Student: The target is a carrier domain-containing protein from Actinomycetes: MTEASWPERFEAVLRSLIPLLPADEPLAPDLKLQQAGLDSLATVNLLIELEDTFDITFPDEMLKASTVSTPAALWATLDGLIALSGDRSGRG

The starting nanobody, numbered sequentially along its chain, is: EVQLQASGGGLVQAGGSLRLSCAASRSISSVKVMGWYRQAPGKQRELVASIFREVLPLYPDSVKGRFAISRDNAENTVYLQMNSLKPEDTAVYYCNTQRGRNDFFWGQGTQVTVSS

Folding the sequences together gives this model.
Amino acid sequence: MTEASWPERFEAVLRSLIPLLPADEPLAPDLKLQQAGLDSLATVNLLIELEDTFDITFPDEMLKASTVSTPAALWATLDGLIALSGDRSGRG
Amino acid sequence: EVQLQASGGGLVQAGGSLRLSCAASRSISSVKVMGWYRQAPGKQRELVASIFREVLPLYPDSVKGRFAISRDNAENTVYLQMNSLKPEDTAVYYCNTQRGRNDFFWGQGTQVTVSS
Repeated sequence: MTEASWPERFEAVLRSLIPLLPADEPLAPDLKLQQAGLDSLATVNLLIELEDTFDITFPDEMLKASTVSTPAALWATLDGLIALSGDRSGRG
Repeated sequence: EVQLQASGGGLVQAGGSLRLSCAASRSISSVKVMGWYRQAPGKQRELVASIFREVLPLYPDSVKGRFAISRDNAENTVYLQMNSLKPEDTAVYYCNTQRGRNDFFWGQGTQVTVSS
């Protein structure tokens, strides 16, 4: 079992919006989220919850289908945004 | 509080088009998500279009390619262009704003009836 590459709170948000993924099945980095049940409403809710949870704003150029295609793609975008917003906080 | 008024519904033949408008009582420029839902008799209200800020429209497969949502923040208005209408699109259509996963504000609906 490989280590998760993202924080537990990211995984919790994502799992809450793809209920067809069994709780005991690992969240694969390359899982195609739309095929796993991430429909249009869930996608909207995912973006809202991630912005709230991580206190970030997705730039307009990153609001596209490829950004929400897999857990790895979504985390890569989010991790970069957190690093930028966290330069003045979160260092302690 | 914001008030939302949907309009533009009516009777149209299958294959036709309608454009719905949703006027807001105050500025929508800071509203994160706006959407259109519909409810047919005896059915649950369902999403037909959502737009995250001004840039990411999202649609269920049942309307993808046929419906288009847009926002005009300067006119405080959200639109739904409905093309290639089918009888199963018959419903009351509602617009909303959304601030959180369970934090919605709803407008009054407008009836769309598609005859064969």

Tutor: Every structure and binding effect here is a computational prediction, not a measurement.

Student: Is S50T+L56I favourable or unfavourable for binding?

Tutor: Unfavourable, by prediction. In the binder's CDR2, Thr50 rests against target Val44, which Ser50 only grazes, and Ile56 meets target Leu63 as Leu56 does. These contacts don't explain the loss, and neither edit can be singled out. The starting design stays.

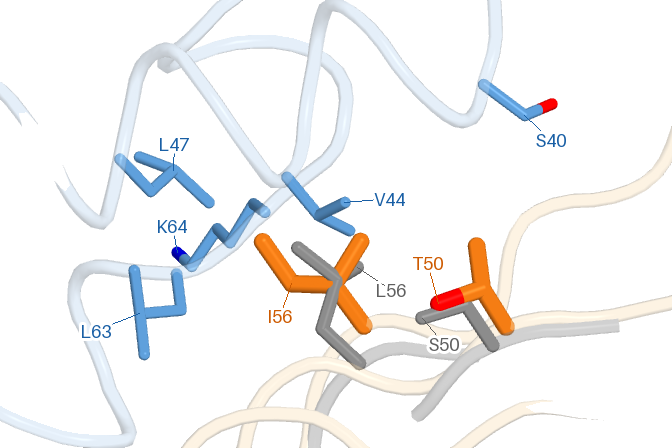
S50T+L56I near target Val44, Leu47 and Leu63, with old side chains gray, new ones orange and target residues blue. The close-ups each come from a single predicted structure, whose polar contacts are dashed; only those that persist from model to model count as bonds in the text.

Student: Would you expect K32R to loosen the binder's hold?

Tutor: No, it is predicted to tighten it. Lys32, in CDR1, forms a salt bridge with target Glu51. Arg32 keeps that, adds one to target Asp52 and lies against target Ile48. Arginine's longer reach and broad charged tip probably suit this acidic stretch of helix. K32R is carried forward.

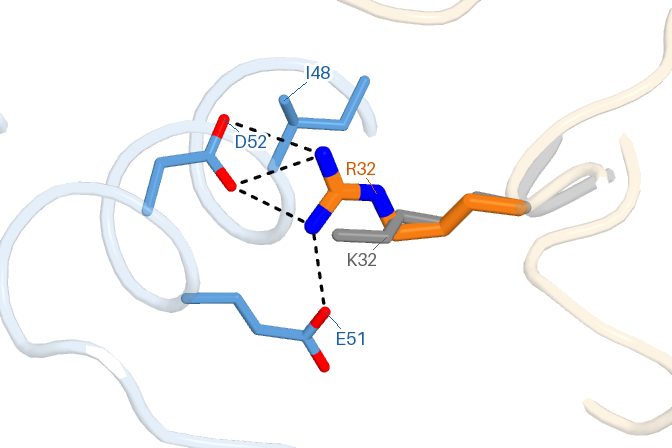
K32R with target Ile48, Glu51 and Asp52.

Student: With R53L, does the binder become less sticky toward the target?

Tutor: Yes, much less sticky in the prediction. Arg53, in CDR2, makes salt bridges with target Glu51 and Asp60 and a hydrogen bond to the backbone of target Phe58. Leu53 instead presses on target Asp60 and Leu63. A greasy side chain probably shields Asp60 from water while offering its charge no partner. Arg53 stays.

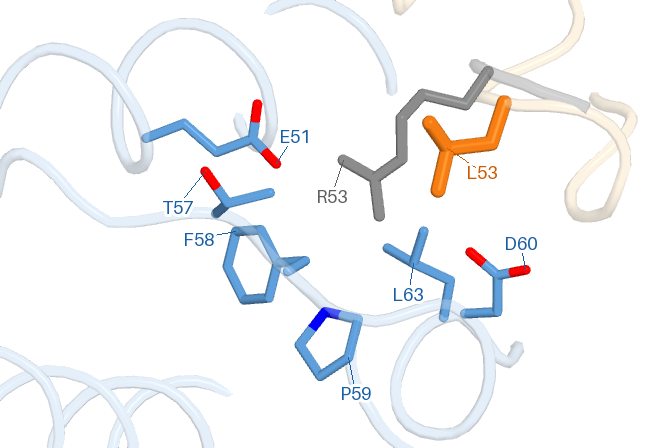
R53L with target Glu51, Phe58, Asp60 and Leu63.

Student: Does V33S+Y59N gain or lose affinity compared with the best design so far?

Tutor: It loses predicted affinity. Val33, in CDR1, sits on target Val44 and Ile48, whereas Ser33 just brushes Val44. In CDR2, Asn59 lacks the backbone hydrogen bond that Tyr59 makes to target Ser40. Binder Leu58 also leaves target Val44, although binder Asn102 and Phe104 pick up target Asn45 and Leu41 respectively. Thinner hydrophobic cover may be the cost, but either edit could be responsible. Both are dropped.

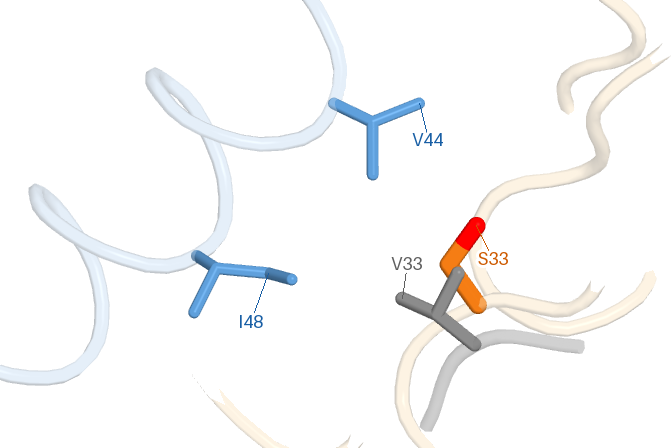
V33S with target Val44 and Ile48.

Student: Following F52G, how does the binder compare with the best design so far?

Tutor: It is predicted to bind far worse. Phe52, in CDR2, nestles among target Leu47, Ile48, Glu51 and Leu63. With glycine there, the binder cannot be placed reliably on the target. The ring seems to anchor the interface on this mostly hydrophobic patch, so it stays.

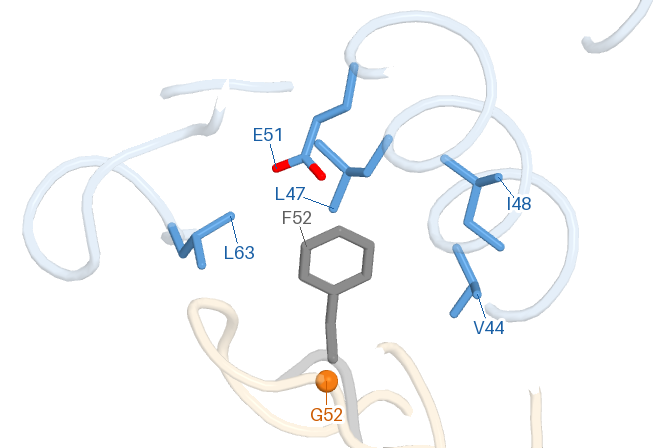
F52G laid onto the earlier design's pose, with target Leu47, Ile48, Glu51 and Leu63.

Student: True or false: L56F would outperform the best design so far.

Tutor: True, it is expected to bind better. Leu56, in CDR2, reaches only target Leu63. Phe56 keeps that contact and spreads onto target Leu47, Lys64 and Ala65. The flat ring probably covers more nonpolar surface, next to the patch that binder Phe52 occupies. L56F joins K32R.

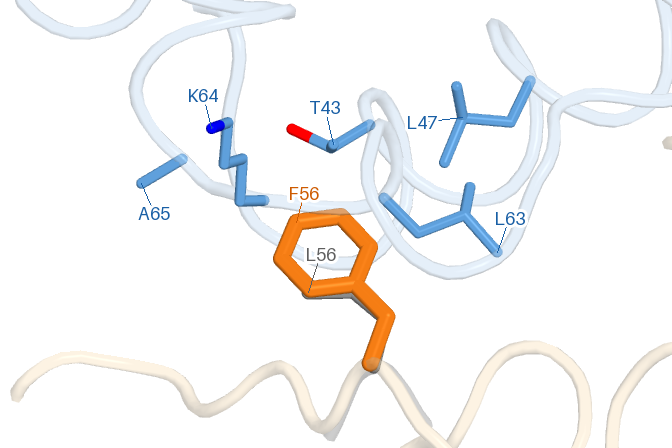
L56F with target Leu47, Leu63, Lys64 and Ala65.

Student: Is L58I favourable or unfavourable?

Tutor: Neither; it looks neutral in the prediction. Binder Leu58, in CDR2, lies on target Thr43 and Val44, while Ile58 lies on target Ser40 and Val44. The two hydrophobic side chains are the same size and seem to trade one neighbour for another. Leu58 is kept.

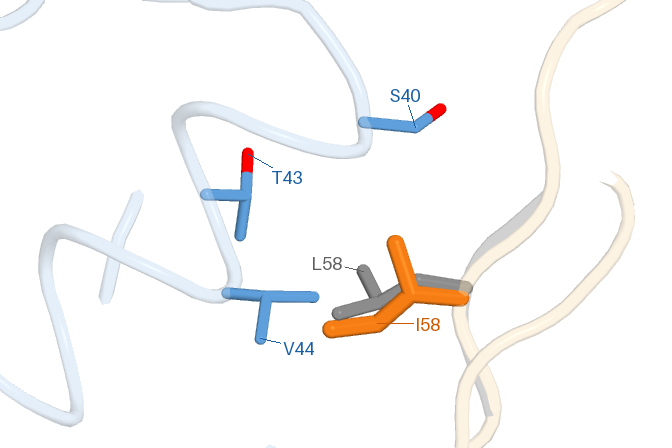
L58I with target Ser40, Thr43 and Val44.

Student: Would you expect R32W to loosen the hold?

Tutor: Yes, the modelled hold loosens sharply. Arg32 pairs with target Glu51 and Asp52 and leans on target Ile48, but Trp32 makes no lasting contact. A bulky, uncharged ring cannot form salt bridges, which suggests that this spot calls for positive charge. Arg32 stays.

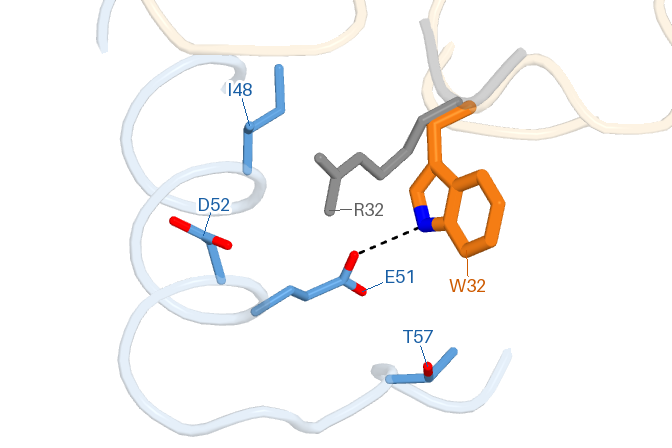
R32W with target Ile48, Glu51 and Asp52.

Student: Does F52L+R101Y make the binder less sticky?

Tutor: Yes, it is computed to be far less sticky. Leu52 holds on to target Leu47 and Leu63 but loses Ile48 and Glu51. In CDR3, Arg101 makes a salt bridge with target Glu49 and hydrogen bonds with target Ser16. Tyr101 gives those up, keeping only the packing against target Leu17 and Asn45. A smaller anchor and a lost charge could each hurt, and their shares are unknown. Neither edit is kept.

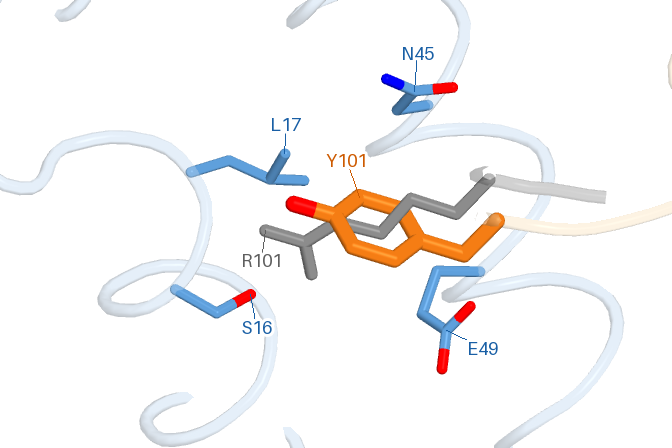
R101Y with target Ser16, Leu17, Asn45 and Glu49.

Student: Does V33I+F52W gain or lose affinity?

Tutor: It loses a great deal of predicted affinity. Ile33 still touches target Val44 and Ile48, and Trp52 has the same target neighbours as Phe52, so the contacts offer no explanation. Both side chains grow and both meet target Ile48, so crowding is possible, though only a guess. Val33 and Phe52 stay.

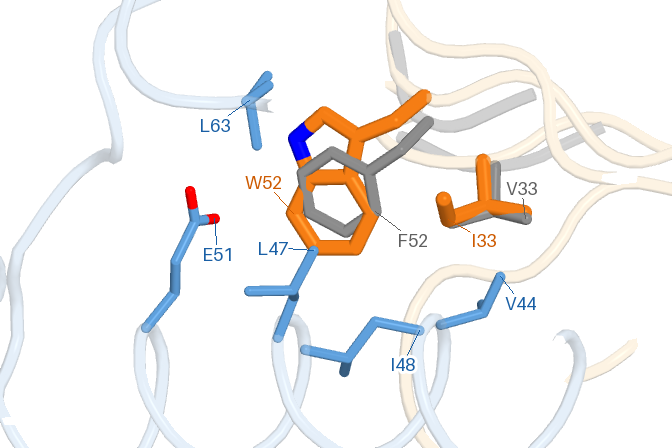
V33I+F52W with target Val44, Leu47, Ile48, Glu51 and Leu63.

Student: Following R53G+V55T, how does the binder compare with the best design so far?

Tutor: It is predicted to bind better. Arg53's salt bridges and hydrogen bond disappear, as does Val55's packing on target Asp60 and Leu63. Gly53 and Thr55 merely skim Asp60. Between them, however, binder Glu54 now settles against Asp60 and makes a backbone hydrogen bond to it.

Binder Arg32 shifts too, leaving target Ile48 and Asp52 to bond with the backbone of target Phe58, Arg53's former partner. Binder Val33 loses target Val44. Glycine's small size and flexibility may let CDR2 reseat, but neither edit can take the credit alone. Both are carried forward.

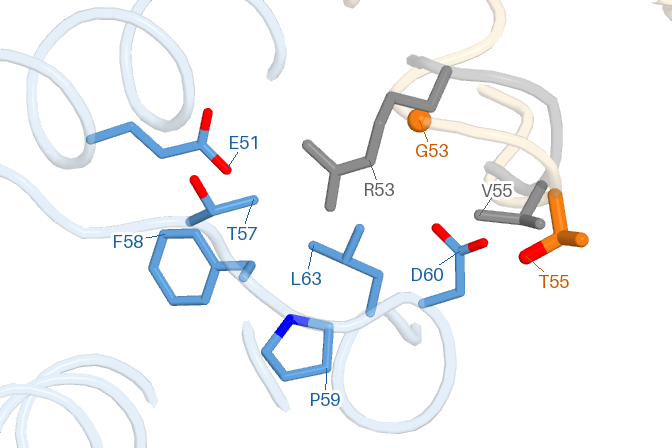
R53G+V55T with target Glu51, Phe58, Asp60 and Leu63.

Student: True or false: F52G, made on this updated design, would outperform it.

Tutor: False, it is expected to underperform badly. Removing the ring from target Leu47, Ile48, Glu51 and Leu63 again leaves no trustworthy bound arrangement. Even with binder Phe56 sharing part of that patch, Phe52 appears necessary, and it stays.

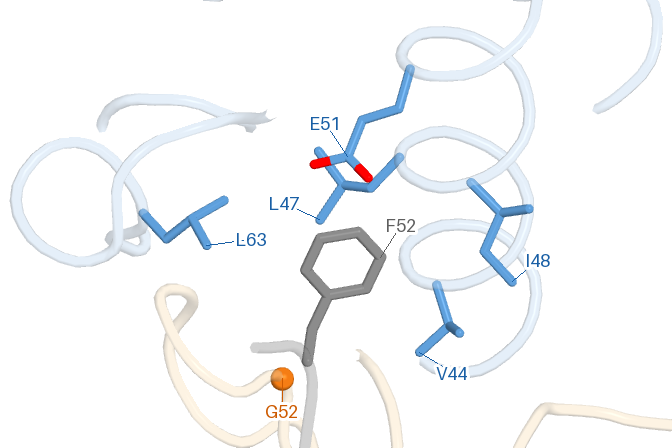
F52G laid onto the earlier design's pose, with target Val44, Leu47, Ile48, Glu51 and Leu63.

Student: Is F56W+Q98Y favourable or unfavourable?

Tutor: Strongly unfavourable, as modelled. Trp56 keeps Phe56's contacts with target Leu47, Leu63 and Lys64 and adds Thr43 and Ala65. In CDR3, Tyr98 stays on target Ile48 but swaps Gln98's hydrogen bond to target Asn45 for one to Asp52. Other contacts appear too, yet binder Glu54 loses target Asp60 and binder Phe52 loses target Glu51. The larger rings may push the binder out of its seat, though which matters more is unclear. Both edits are dropped.

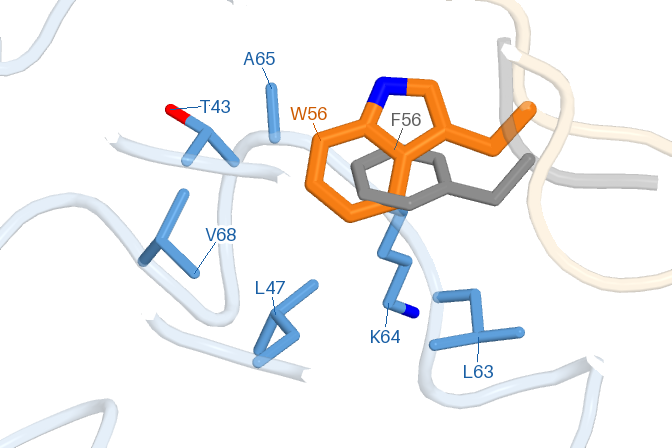
F56W with target Thr43, Leu47, Leu63, Lys64 and Ala65.

Student: Would you expect G100S to loosen the hold?

Tutor: No, the predicted hold is about unchanged. Gly100 and Ser100, in CDR3, both only graze target Ile48. Binder Val33 regains target Val44, to no evident benefit. This position seems peripheral enough to accept a small side chain. Gly100 is kept.

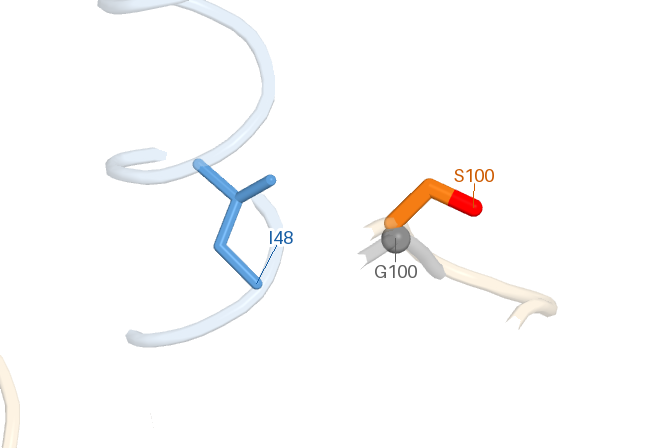
G100S with target Ile48.

Student: With R99V, does the binder become less sticky?

Tutor: No, it is computed to be about equally sticky. Arg99, in CDR3, has only glancing contact with target Ile48 and Asp52, and Val99 makes no consistent contact. Elsewhere, Val33 meets target Val44, and Tyr59 and Arg101 add hydrogen bonds, with no net gain. Being near an acidic residue apparently isn't enough to make an arginine important. The design stays as it is.

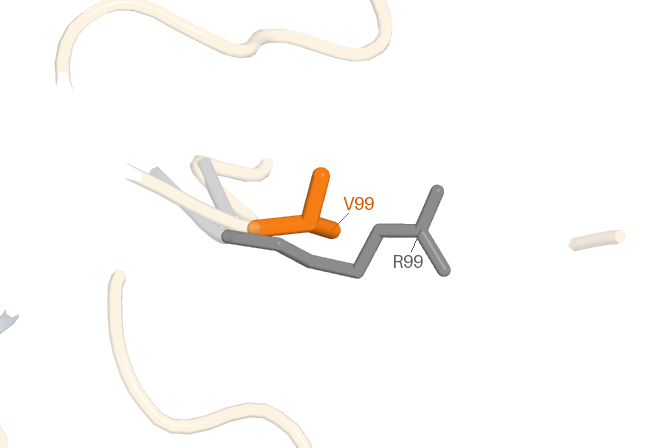
R99V, with no target residue close enough to be drawn.

Student: Does G53I gain or lose affinity compared with the best design so far?

Tutor: It is predicted to lose affinity heavily. Gly53 hardly meets target Asp60, whereas Ile53 presses on Asp60 and Leu63, and binder Glu54 loses its hydrogen bond and packing there. As with leucine earlier, hydrophobic bulk seems a poor neighbour for this aspartate, and here it may also hold the loop away. Gly53 stays.

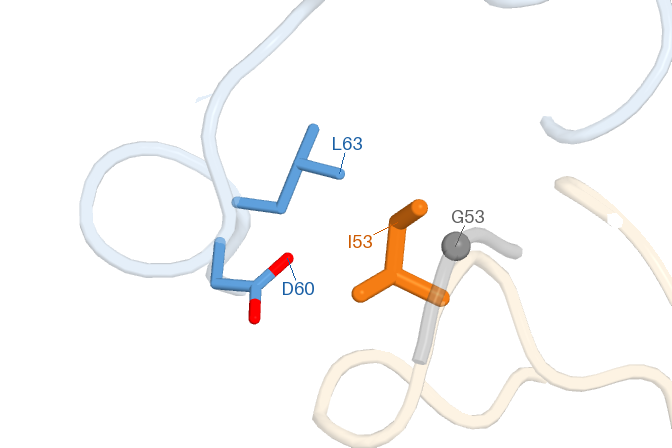
G53I with target Asp60 and Leu63.

Student: Following R32K, how does the binder compare?

Tutor: It is expected to bind worse. Lys32 preserves the salt bridge with target Glu51 but loses Arg32's hydrogen bond to the backbone of target Phe58. Contacts regained by binder Val33 and Tyr59 don't compensate. Charge alone seems insufficient, since arginine can reach additional partners that lysine misses in both settings. Arg32 stays.

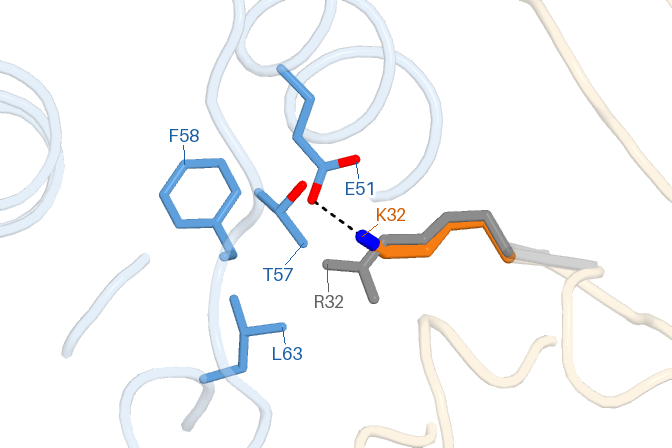
R32K with target Glu51, Thr57 and Phe58.

Student: Which design is best overall?

Tutor: The one carrying K32R+R53G+V55T+L56F. It is predicted to bind far better than the start, and its interface is modelled with confidence.

Its sequence is: EVQLQASGGGLVQAGGSLRLSCAASRSISSVRVMGWYRQAPGKQRELVASIFGETFPLYPDSVKGRFAISRDNAENTVYLQMNSLKPEDTAVYYCNTQRGRNDFFWGQGTQVTVSS

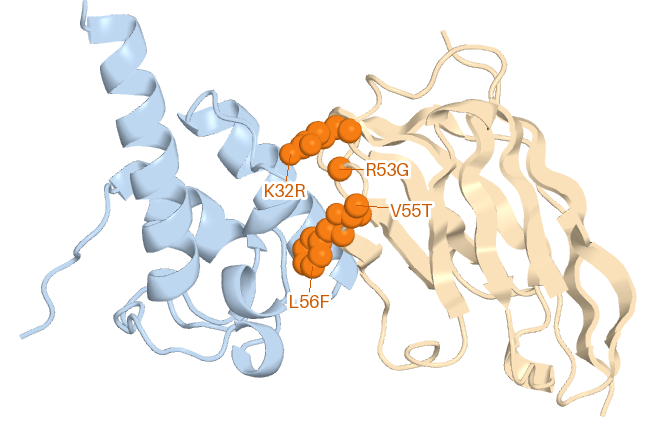
The whole final complex, with the target pale blue, the binder pale orange and the side chains that differ from the start as orange spheres.

Student: What does this target want from a binder?

Tutor: The predictions favour a hydrophobic centre with well-placed polar contacts around it. Phenylalanines at binder positions 52 and 56 cover target Leu47 and Leu63, with Phe52 as the apparent anchor. Arginine at 32 pairs with target Glu51 and reaches the backbone of target Phe58. Glycine at 53 together with threonine at 55 is favoured, probably because binder Glu54 can then settle against target Asp60.

Around these, binder Val33 rests on target Ile48, and the binder's framework Leu47 on target Ser40 and Leu41. Binder position 58 takes leucine or isoleucine against target Val44. In CDR3, Gln98 bonds to target Asn45, and Arg101 to target Ser16 and Glu49, though neither is changed on its own. Positions 99 and 100 tolerate the substitutions tried.

The predictions argue against removing the ring at 52, putting leucine or isoleucine at 53, and replacing Arg32 with lysine or tryptophan. Tryptophan at 52 or 56 also fares poorly, though only ever alongside another edit. They favour side chains that match the shape and charge of their patch over ones that simply touch more of it.